Student: How does a binder grip a helical surface where greasy leucines and alanines lie among charged side chains?

Tutor: It has to cover the nonpolar patches while leaving nearby charges either a partner or access to water. That is the problem posed by this target, an Alphaproteobacteria protein annotated as "membrane fusogenic activity". The structures and binding effects here, however plausible, are computed rather than measured.

Student: The target's sequence is: MSTIDRLAEKLAEDTLKVQDALQEDRLYTEVAQVLAAASQSLEEAFLTEMRVRLAERKAREFLNTKVAAAKAALESQAPKPEQ

The starting nanobody is: EVQLVESGGGLVQAGGSLRLFCAASGFTFDVYSMAWLRQAPGKRREWVADIDLLGETSYADSVKDRFTISRDNAKNTVSLQMNSLKPEDTAIYFCARPSYSMPGSDYDDLPGNVYWGQGTQVTVSS

Modelled complex:
């Protein structure tokens, strides 16, 4: 793992935490803009790390939606006891 | 070196459709937001649509539901499908790699942070 990769990974992790805390879902774009002024290599490594993390979140949100829909469907189909 | 080359412009009658393409090179395409801008004669360049690194799209109100931006990360291309064209859509259309503060407010101000191509002319006749 290169120094650039290690720094980008840590920065992406921290950026995502700050995004969550501030509820700013595009903060990573401002961080990338700061990096662009200093190092295109670090900027691109950072955006690569961000893309992976954001894609995983989107996939997990989709998965959670599927589980919620399945639970709702099962609850609407649950038979009542007949006695 | 960042290069963006637009194509697909032309003359079309009102109500018609046109598809624009942008070929990108010189950067890691799939991690950047991409945009289409346009400039009508005598007017400022305006934002039309953008697509982020996850494929999420945004549109100017004037083109919403008529235009569709898409990207193909395998081919490093951005496309703009334009349906129900109006004479008001007549402009030079530019593909851009915008600053990350897009859409709309600051992309013209930062040399080296915003790249755009030479443009392709779209003319919609009434």
């Amino acid at each position: 793992m290169s120094t650039i990769d290690r720094l980008a990974e840590k920065l992406a992790e921290d950026t995502l935490k700050v995004q969550d805390a501030l509820q700013e879902d595009r903060l990573y774009t401002e961080v990338a803009q700061v990096l662009a002024a200093a190092s295109q290599s670090l900027e691109e490594a950072f955006l690569t790390e961000m893309r992976v993390r954001l894609a995983e979140r989107k996939a997990r949100e989709f998965l959670n939606t599927k589980v919620a829909a399945a639970k709702a469907a099962l609850e609407s189909q649950a038979p009542k006891p007949e006695q | 070196e960042v290069q963006l080359v637009e194509s697909g412009g032309g003359l079309v009658q009102a109500g018609g459709s046109l598809r624009l393409f942008c070929a990108a090179s010189g950067f890691t395409f799939d991690v950047y937001s991409m945009a289409w801008l346009r400039q009508a004669p005598g007017k400022r360049r305006e934002w039309v649509a953008d697509i982020d690194l996850l494929g999420e799209t945004s549109y100017a109100d004037s083109v919403k539901d008529r235009f569709t931006i898409s990207r193909d990360n395998a081919k490093n291309t951005v496309s703009l499908q334009m349906n129900s064209l109006k004479p008001e859509d007549t402009a030079i259309y530019f593909c851009a790699r915008p600053s990350y503060s897009m859409p709309g407010s600051d992309y013209d101000d930062l040399p080296g942070n915003v790249y755009w191509g030479q443009g392709t002319q779209v003319t919609v006749s009434s």

Numbering runs sequentially along each chain, and swaps are always in the binder. Its Leu53, in CDR2, rests against target Tyr28 and Arg51, with a backbone hydrogen bond to the arginine. Is binding up, down or flat with isoleucine in place of Leu53?

Tutor: Down, by prediction, and no reliable pose emerges. Branching nearer the backbone may fit poorly here.

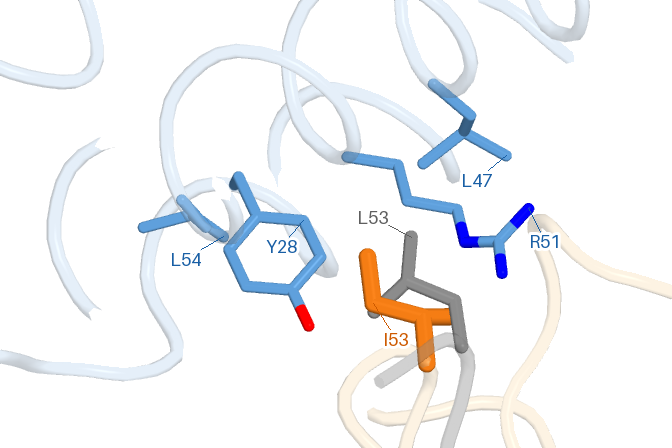
Isoleucine in place of Leu53 near target Tyr28 and Arg51, with the old side chain gray, the new one orange and target residues blue. In every panel, a dashed line is a polar contact in that particular model; a bond that most other predictions lack is treated as absent in the text.

Student: Val31, in CDR1, touches target Leu47 and Thr48. Is the binder improved by isoleucine there?

Tutor: It appears not; predicted binding worsens. The pose is uncertain, so crowding by the extra carbon is only a guess.

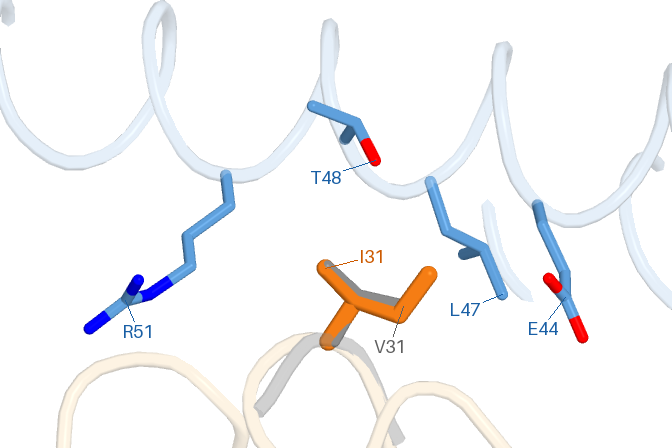
Isoleucine in place of Val31, near target Leu47 and Thr48.

Student: Asp30 forms a salt bridge with target Arg51, Leu53 meets target Tyr28 and Arg51, and binder Leu54 meets target Leu54 and Ala55. Is a mutant with threonine, phenylalanine and valine in their respective places stronger?

Tutor: No, it is predicted weaker. Without a trustworthy pose, the three effects are hard to untangle.

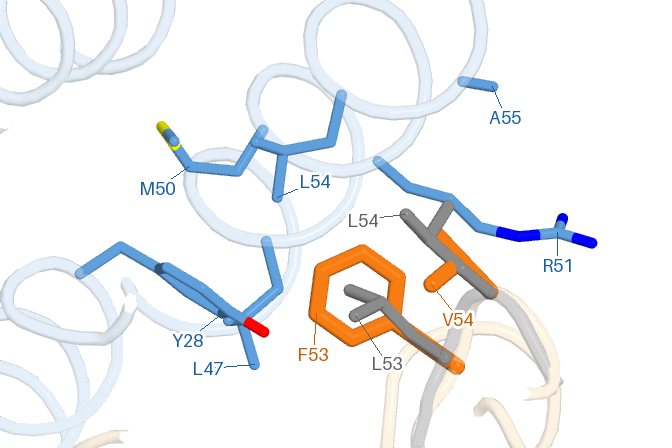
Phenylalanine in place of Leu53 and valine in place of Leu54, overlaid on the earlier pose near target Tyr28, Arg51 and Leu54.

Student: Thr28 hydrogen-bonds to target Glu44. Up, down or flat with lysine in its place?

Tutor: Far up, in the prediction, and Lys28 enters the working design. It lies against Glu44 and makes a backbone hydrogen bond with it. Positive charge probably suits this acidic neighborhood, although no salt bridge appears.

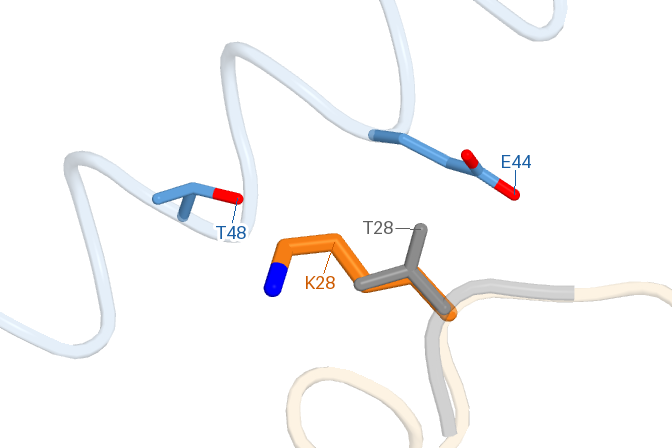
Lysine in place of Thr28, near target Glu44 and Thr48.

Student: Does serine in place of Asp30, the salt-bridge partner of target Arg51, improve the binder?

Tutor: Apparently not; predicted binding hardly changes, so Asp30 stays. Serine only grazes Arg51, suggesting that the bridge contributes little overall.

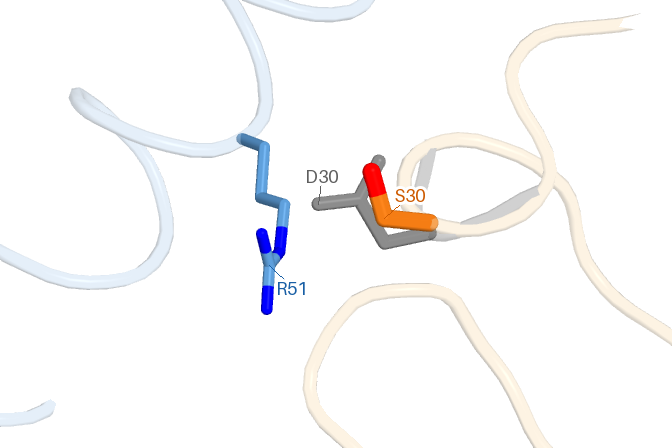
Serine in place of Asp30, near target Arg51.

Student: In CDR3, Ser99 brushes target Thr29 and Gln33, while Pro98 and Pro103 make no lasting contact. Is a mutant with tyrosine in place of Ser99, serine at 98 and glycine at 103 stronger?

Tutor: Yes, it is predicted stronger, and all three are kept. Tyr99 covers target Ala32, Gln33 and Glu43 and hydrogen-bonds to that glutamate. The ring plausibly helps, but removing two prolines may also reshape the loop.

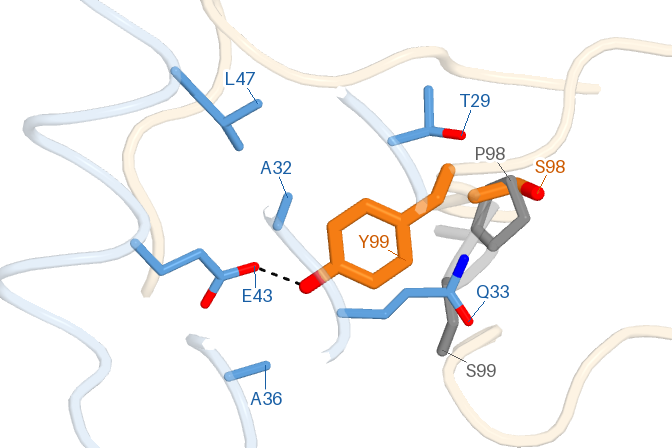
Tyrosine in place of Ser99 and serine in place of Pro98, near target Ala32, Gln33 and Glu43.

Student: Phe27 skims target Gln40 and Glu44, and Asn113 skims target Gln33. Which way does binding go with valine at 27 and leucine at 113?

Tutor: Down, as modelled. Valine keeps the faint contacts, and leucine has no steady partner. Binder Tyr32 gains a hydrogen bond to target Glu44, and binder Arg97 a salt bridge to target Glu43, so the contacts don't explain the decline.

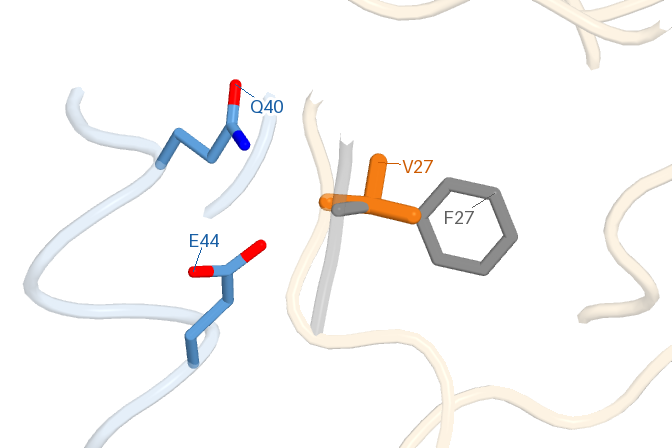
Valine in place of Phe27, near target Gln40 and Glu44.

Student: Leu53 sits against target Tyr28 and Arg51, whereas Met102 has no regular contact. Do methionine in place of Leu53 and leucine in place of Met102 improve the binder?

Tutor: The predictions suggest so, and both join the working design. Met53 keeps the same partners, and Leu102 stays uninvolved. Binder Tyr100 gains packing against target Arg26 and Thr29, while some is lost around target Glu43 and Glu44. Flexible methionine may settle in more comfortably, but neither swap is tested alone.

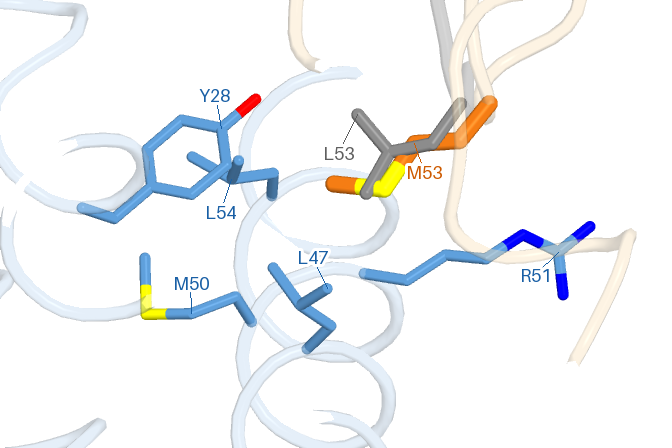
Methionine in place of Leu53, near target Tyr28, Met50 and Arg51.

Student: Lys28 contacts target Glu44; Tyr99 spans target Thr29, Ala32, Gln33 and Leu47 and bonds to Glu43; Asp106 has no steady partner. Is a mutant with threonines at 28 and 99 and glycine at 106 stronger?

Tutor: No, it is predicted far weaker, with no dependable pose. Removing the lysine and the ring together probably undermines two footholds.

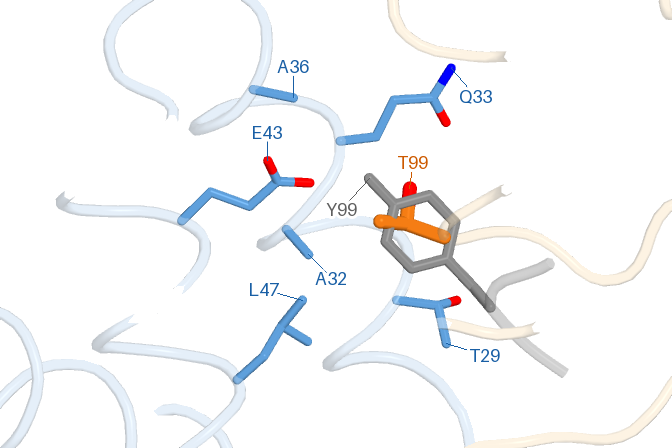
Threonine in place of Tyr99, near target Ala32, Gln33 and Glu43.

Student: Tyr32 hydrogen-bonds to target Glu43 and touches target Leu47. Up, down or flat with phenylalanine there, plus leucine in place of Lys28 beside target Glu44?

Tutor: Predicted binding goes down. Leucine keeps the Glu44 contacts and phenylalanine keeps Leu47, but its bond to Glu43 is gone, as is the backbone bond between binder Asp30 and target Arg51. The missing hydroxyl, the missing charge or both could matter.

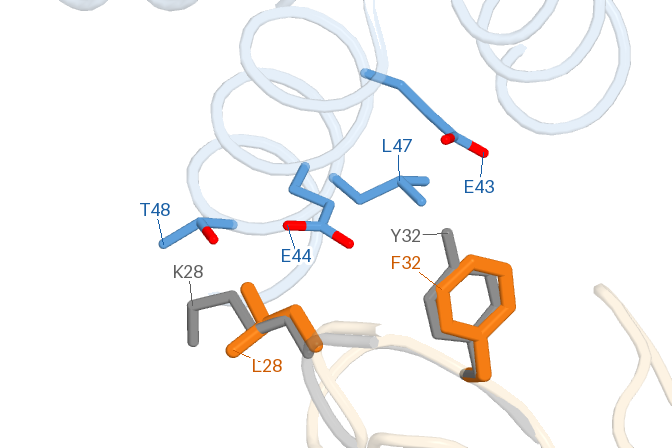
Leucine in place of Lys28 and phenylalanine in place of Tyr32, near target Glu43, Glu44 and Leu47.

Student: Asp30 pairs with target Arg51, and Tyr99 reaches from target Thr29 to Leu47. Is the binder improved by isoleucine at 30 and histidine at 99?

Tutor: It seems not; computed binding worsens. Isoleucine keeps only the backbone bond to Arg51. Histidine still bonds to target Glu43 but misses Leu47, and binder Tyr100 leaves target Arg26. The smaller ring may cover too little.

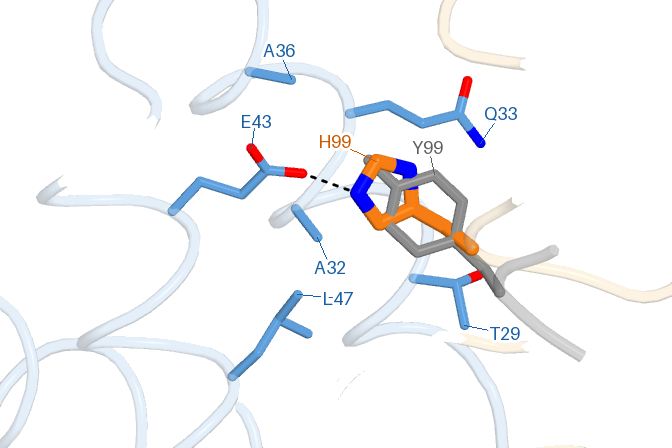
Histidine in place of Tyr99, near target Ala32, Glu43 and Leu47.

Student: Gly26 has a backbone bond to target Gln40, binder Leu54 touches target Leu54 and Ala55, and Tyr100 touches target Arg26 and Thr29. Is a mutant with glutamate, phenylalanine and asparagine in their respective places stronger?

Tutor: No, it is predicted about equivalent and is not kept. Glu26 retains the backbone bond, Phe54 adds target Arg51 and Lys58, and Asn100 hydrogen-bonds to Arg26 and Thr29. Losses may offset these gains, as binder Asp30 gives up its salt bridge and Val31 leaves target Thr48.

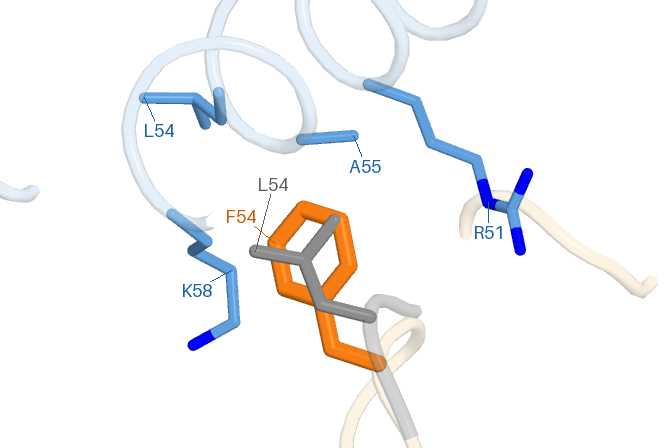
Phenylalanine in place of binder Leu54, near target Arg51, Leu54, Ala55 and Lys58.

Student: Tyr99 covers the patch around target Ala32, and Tyr100 meets target Arg26 and Thr29. Up, down or flat with threonine at 99 and glycine at 100?

Tutor: Down, by prediction. Threonine holds only Ala32, and glycine scarcely reaches Thr29. The small replacements probably leave too much surface uncovered.

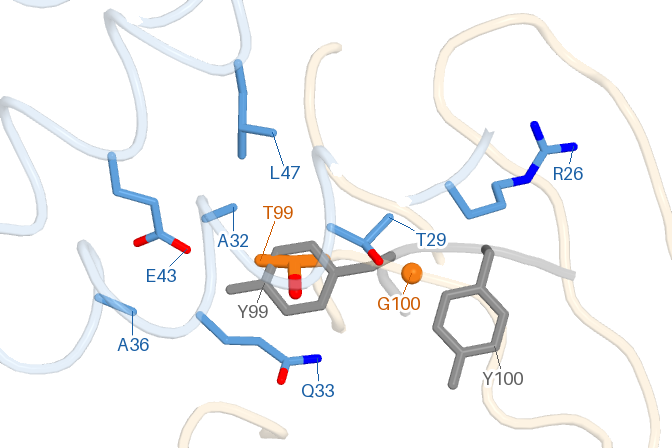
Threonine in place of Tyr99 and glycine in place of Tyr100, near target Arg26, Thr29 and Ala32.

Student: Does it help to put tyrosine in place of binder Leu54, against target Leu54 and Ala55, and phenylalanine in place of Tyr100, against target Arg26 and Thr29?

Tutor: Apparently not; modelled binding worsens sharply. Phe100 keeps both partners. Tyr54 hydrogen-bonds to the target backbone at Arg51 and Ala55 but loses target Leu54. Binder Met53 also leaves target Tyr28, and Asp30 loses its salt bridge. The new bonds may not repay the lost nonpolar packing.

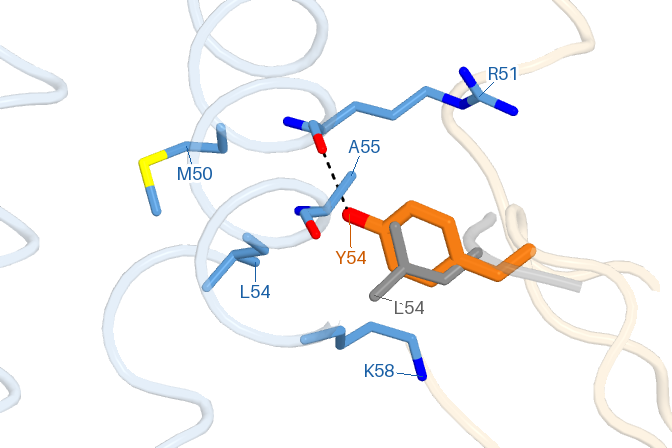
Tyrosine in place of binder Leu54, near target Arg51, Leu54 and Ala55.

Student: Lys28 meets target Glu44, and Met53 meets target Tyr28 and Arg51. Is a mutant with serine at 28 and isoleucine at 53 stronger than the working design?

Tutor: No, it is predicted much weaker. Serine adds a hydrogen bond to Glu44 but lacks the charge, and isoleucine loses target Tyr28. Both may cost something, consistent with the earlier single swaps at these positions.

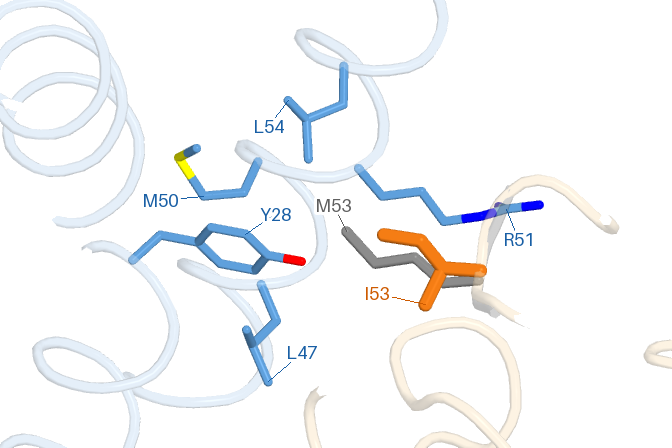
Isoleucine in place of Met53, near target Tyr28 and Arg51.

Student: Up, down or flat with just glutamate in place of binder Leu54, which covers target Leu54 and Ala55?

Tutor: Far down, as computed. Glutamate forms a salt bridge with target Lys58 but abandons both packing partners. An ion pair seems a poor trade for covering this nonpolar patch.

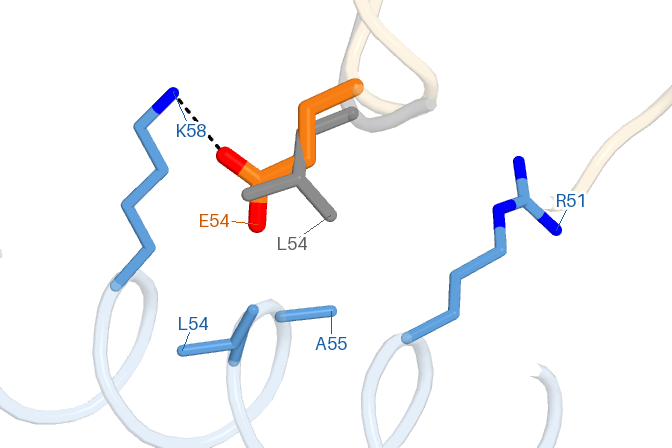
Glutamate in place of binder Leu54, near target Leu54, Ala55 and Lys58.

Student: Is the binder improved by phenylalanine in place of that same leucine, with lysine in place of Tyr100, the neighbor of target Arg26 and Thr29?

Tutor: It appears not; predicted binding falls. Phe54 again spreads onto target Arg51 and Lys58, but Lys100 finds no stable contact, perhaps repelled by Arg26. Arg51 also loses its bridge to binder Asp30 and its backbone bond with Met53, so either swap could contribute.

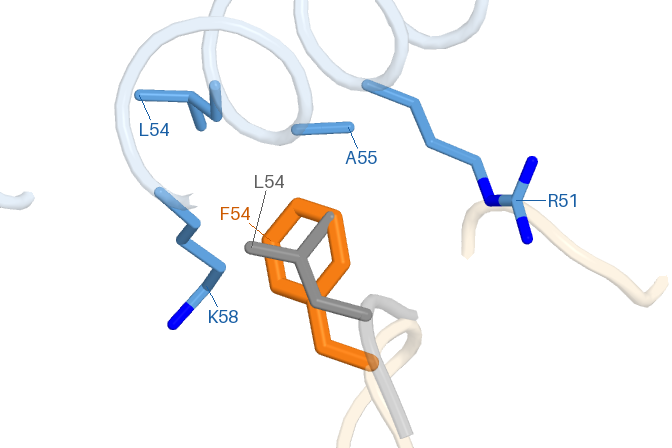
Phenylalanine in place of binder Leu54, near target Arg51, Leu54, Ala55 and Lys58.

Student: Which design comes out best overall?

Tutor: The one carrying Lys28, Met53, Ser98, Tyr99, Leu102 and Gly103. It is predicted to bind far better than the start, with moderate confidence in its interface.

Its sequence is: EVQLVESGGGLVQAGGSLRLFCAASGFKFDVYSMAWLRQAPGKRREWVADIDMLGETSYADSVKDRFTISRDNAKNTVSLQMNSLKPEDTAIYFCARSYYSLGGSDYDDLPGNVYWGQGTQVTVSS

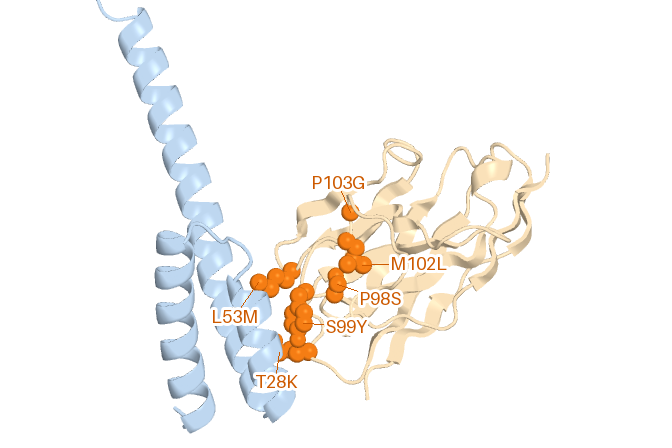
The final complex, with the target pale blue, the binder pale orange and side chains that differ from the start as orange spheres.

Student: So what does this target want from a binder?

Tutor: At the target's acidic Glu43 and Glu44, the predictions favor lysine at binder position 28 and hydrogen-bonding tyrosines at 32 and 99, both rings also covering target Leu47. They favor nonpolar packing further along: valine at 31, methionine or leucine at 53 against target Tyr28, and leucine at 54 against target Leu54 and Ala55. Binder Tyr100 suits target Arg26 and Thr29, while the Asp30 salt bridge looks dispensable.

They disfavor isoleucine at 31 or 53, glutamate at 54 and, judging only from combined swaps, smaller residues at 99, tyrosine at 54 and lysine at 100. Above all, they warn against buying a polar bond at the price of nonpolar packing.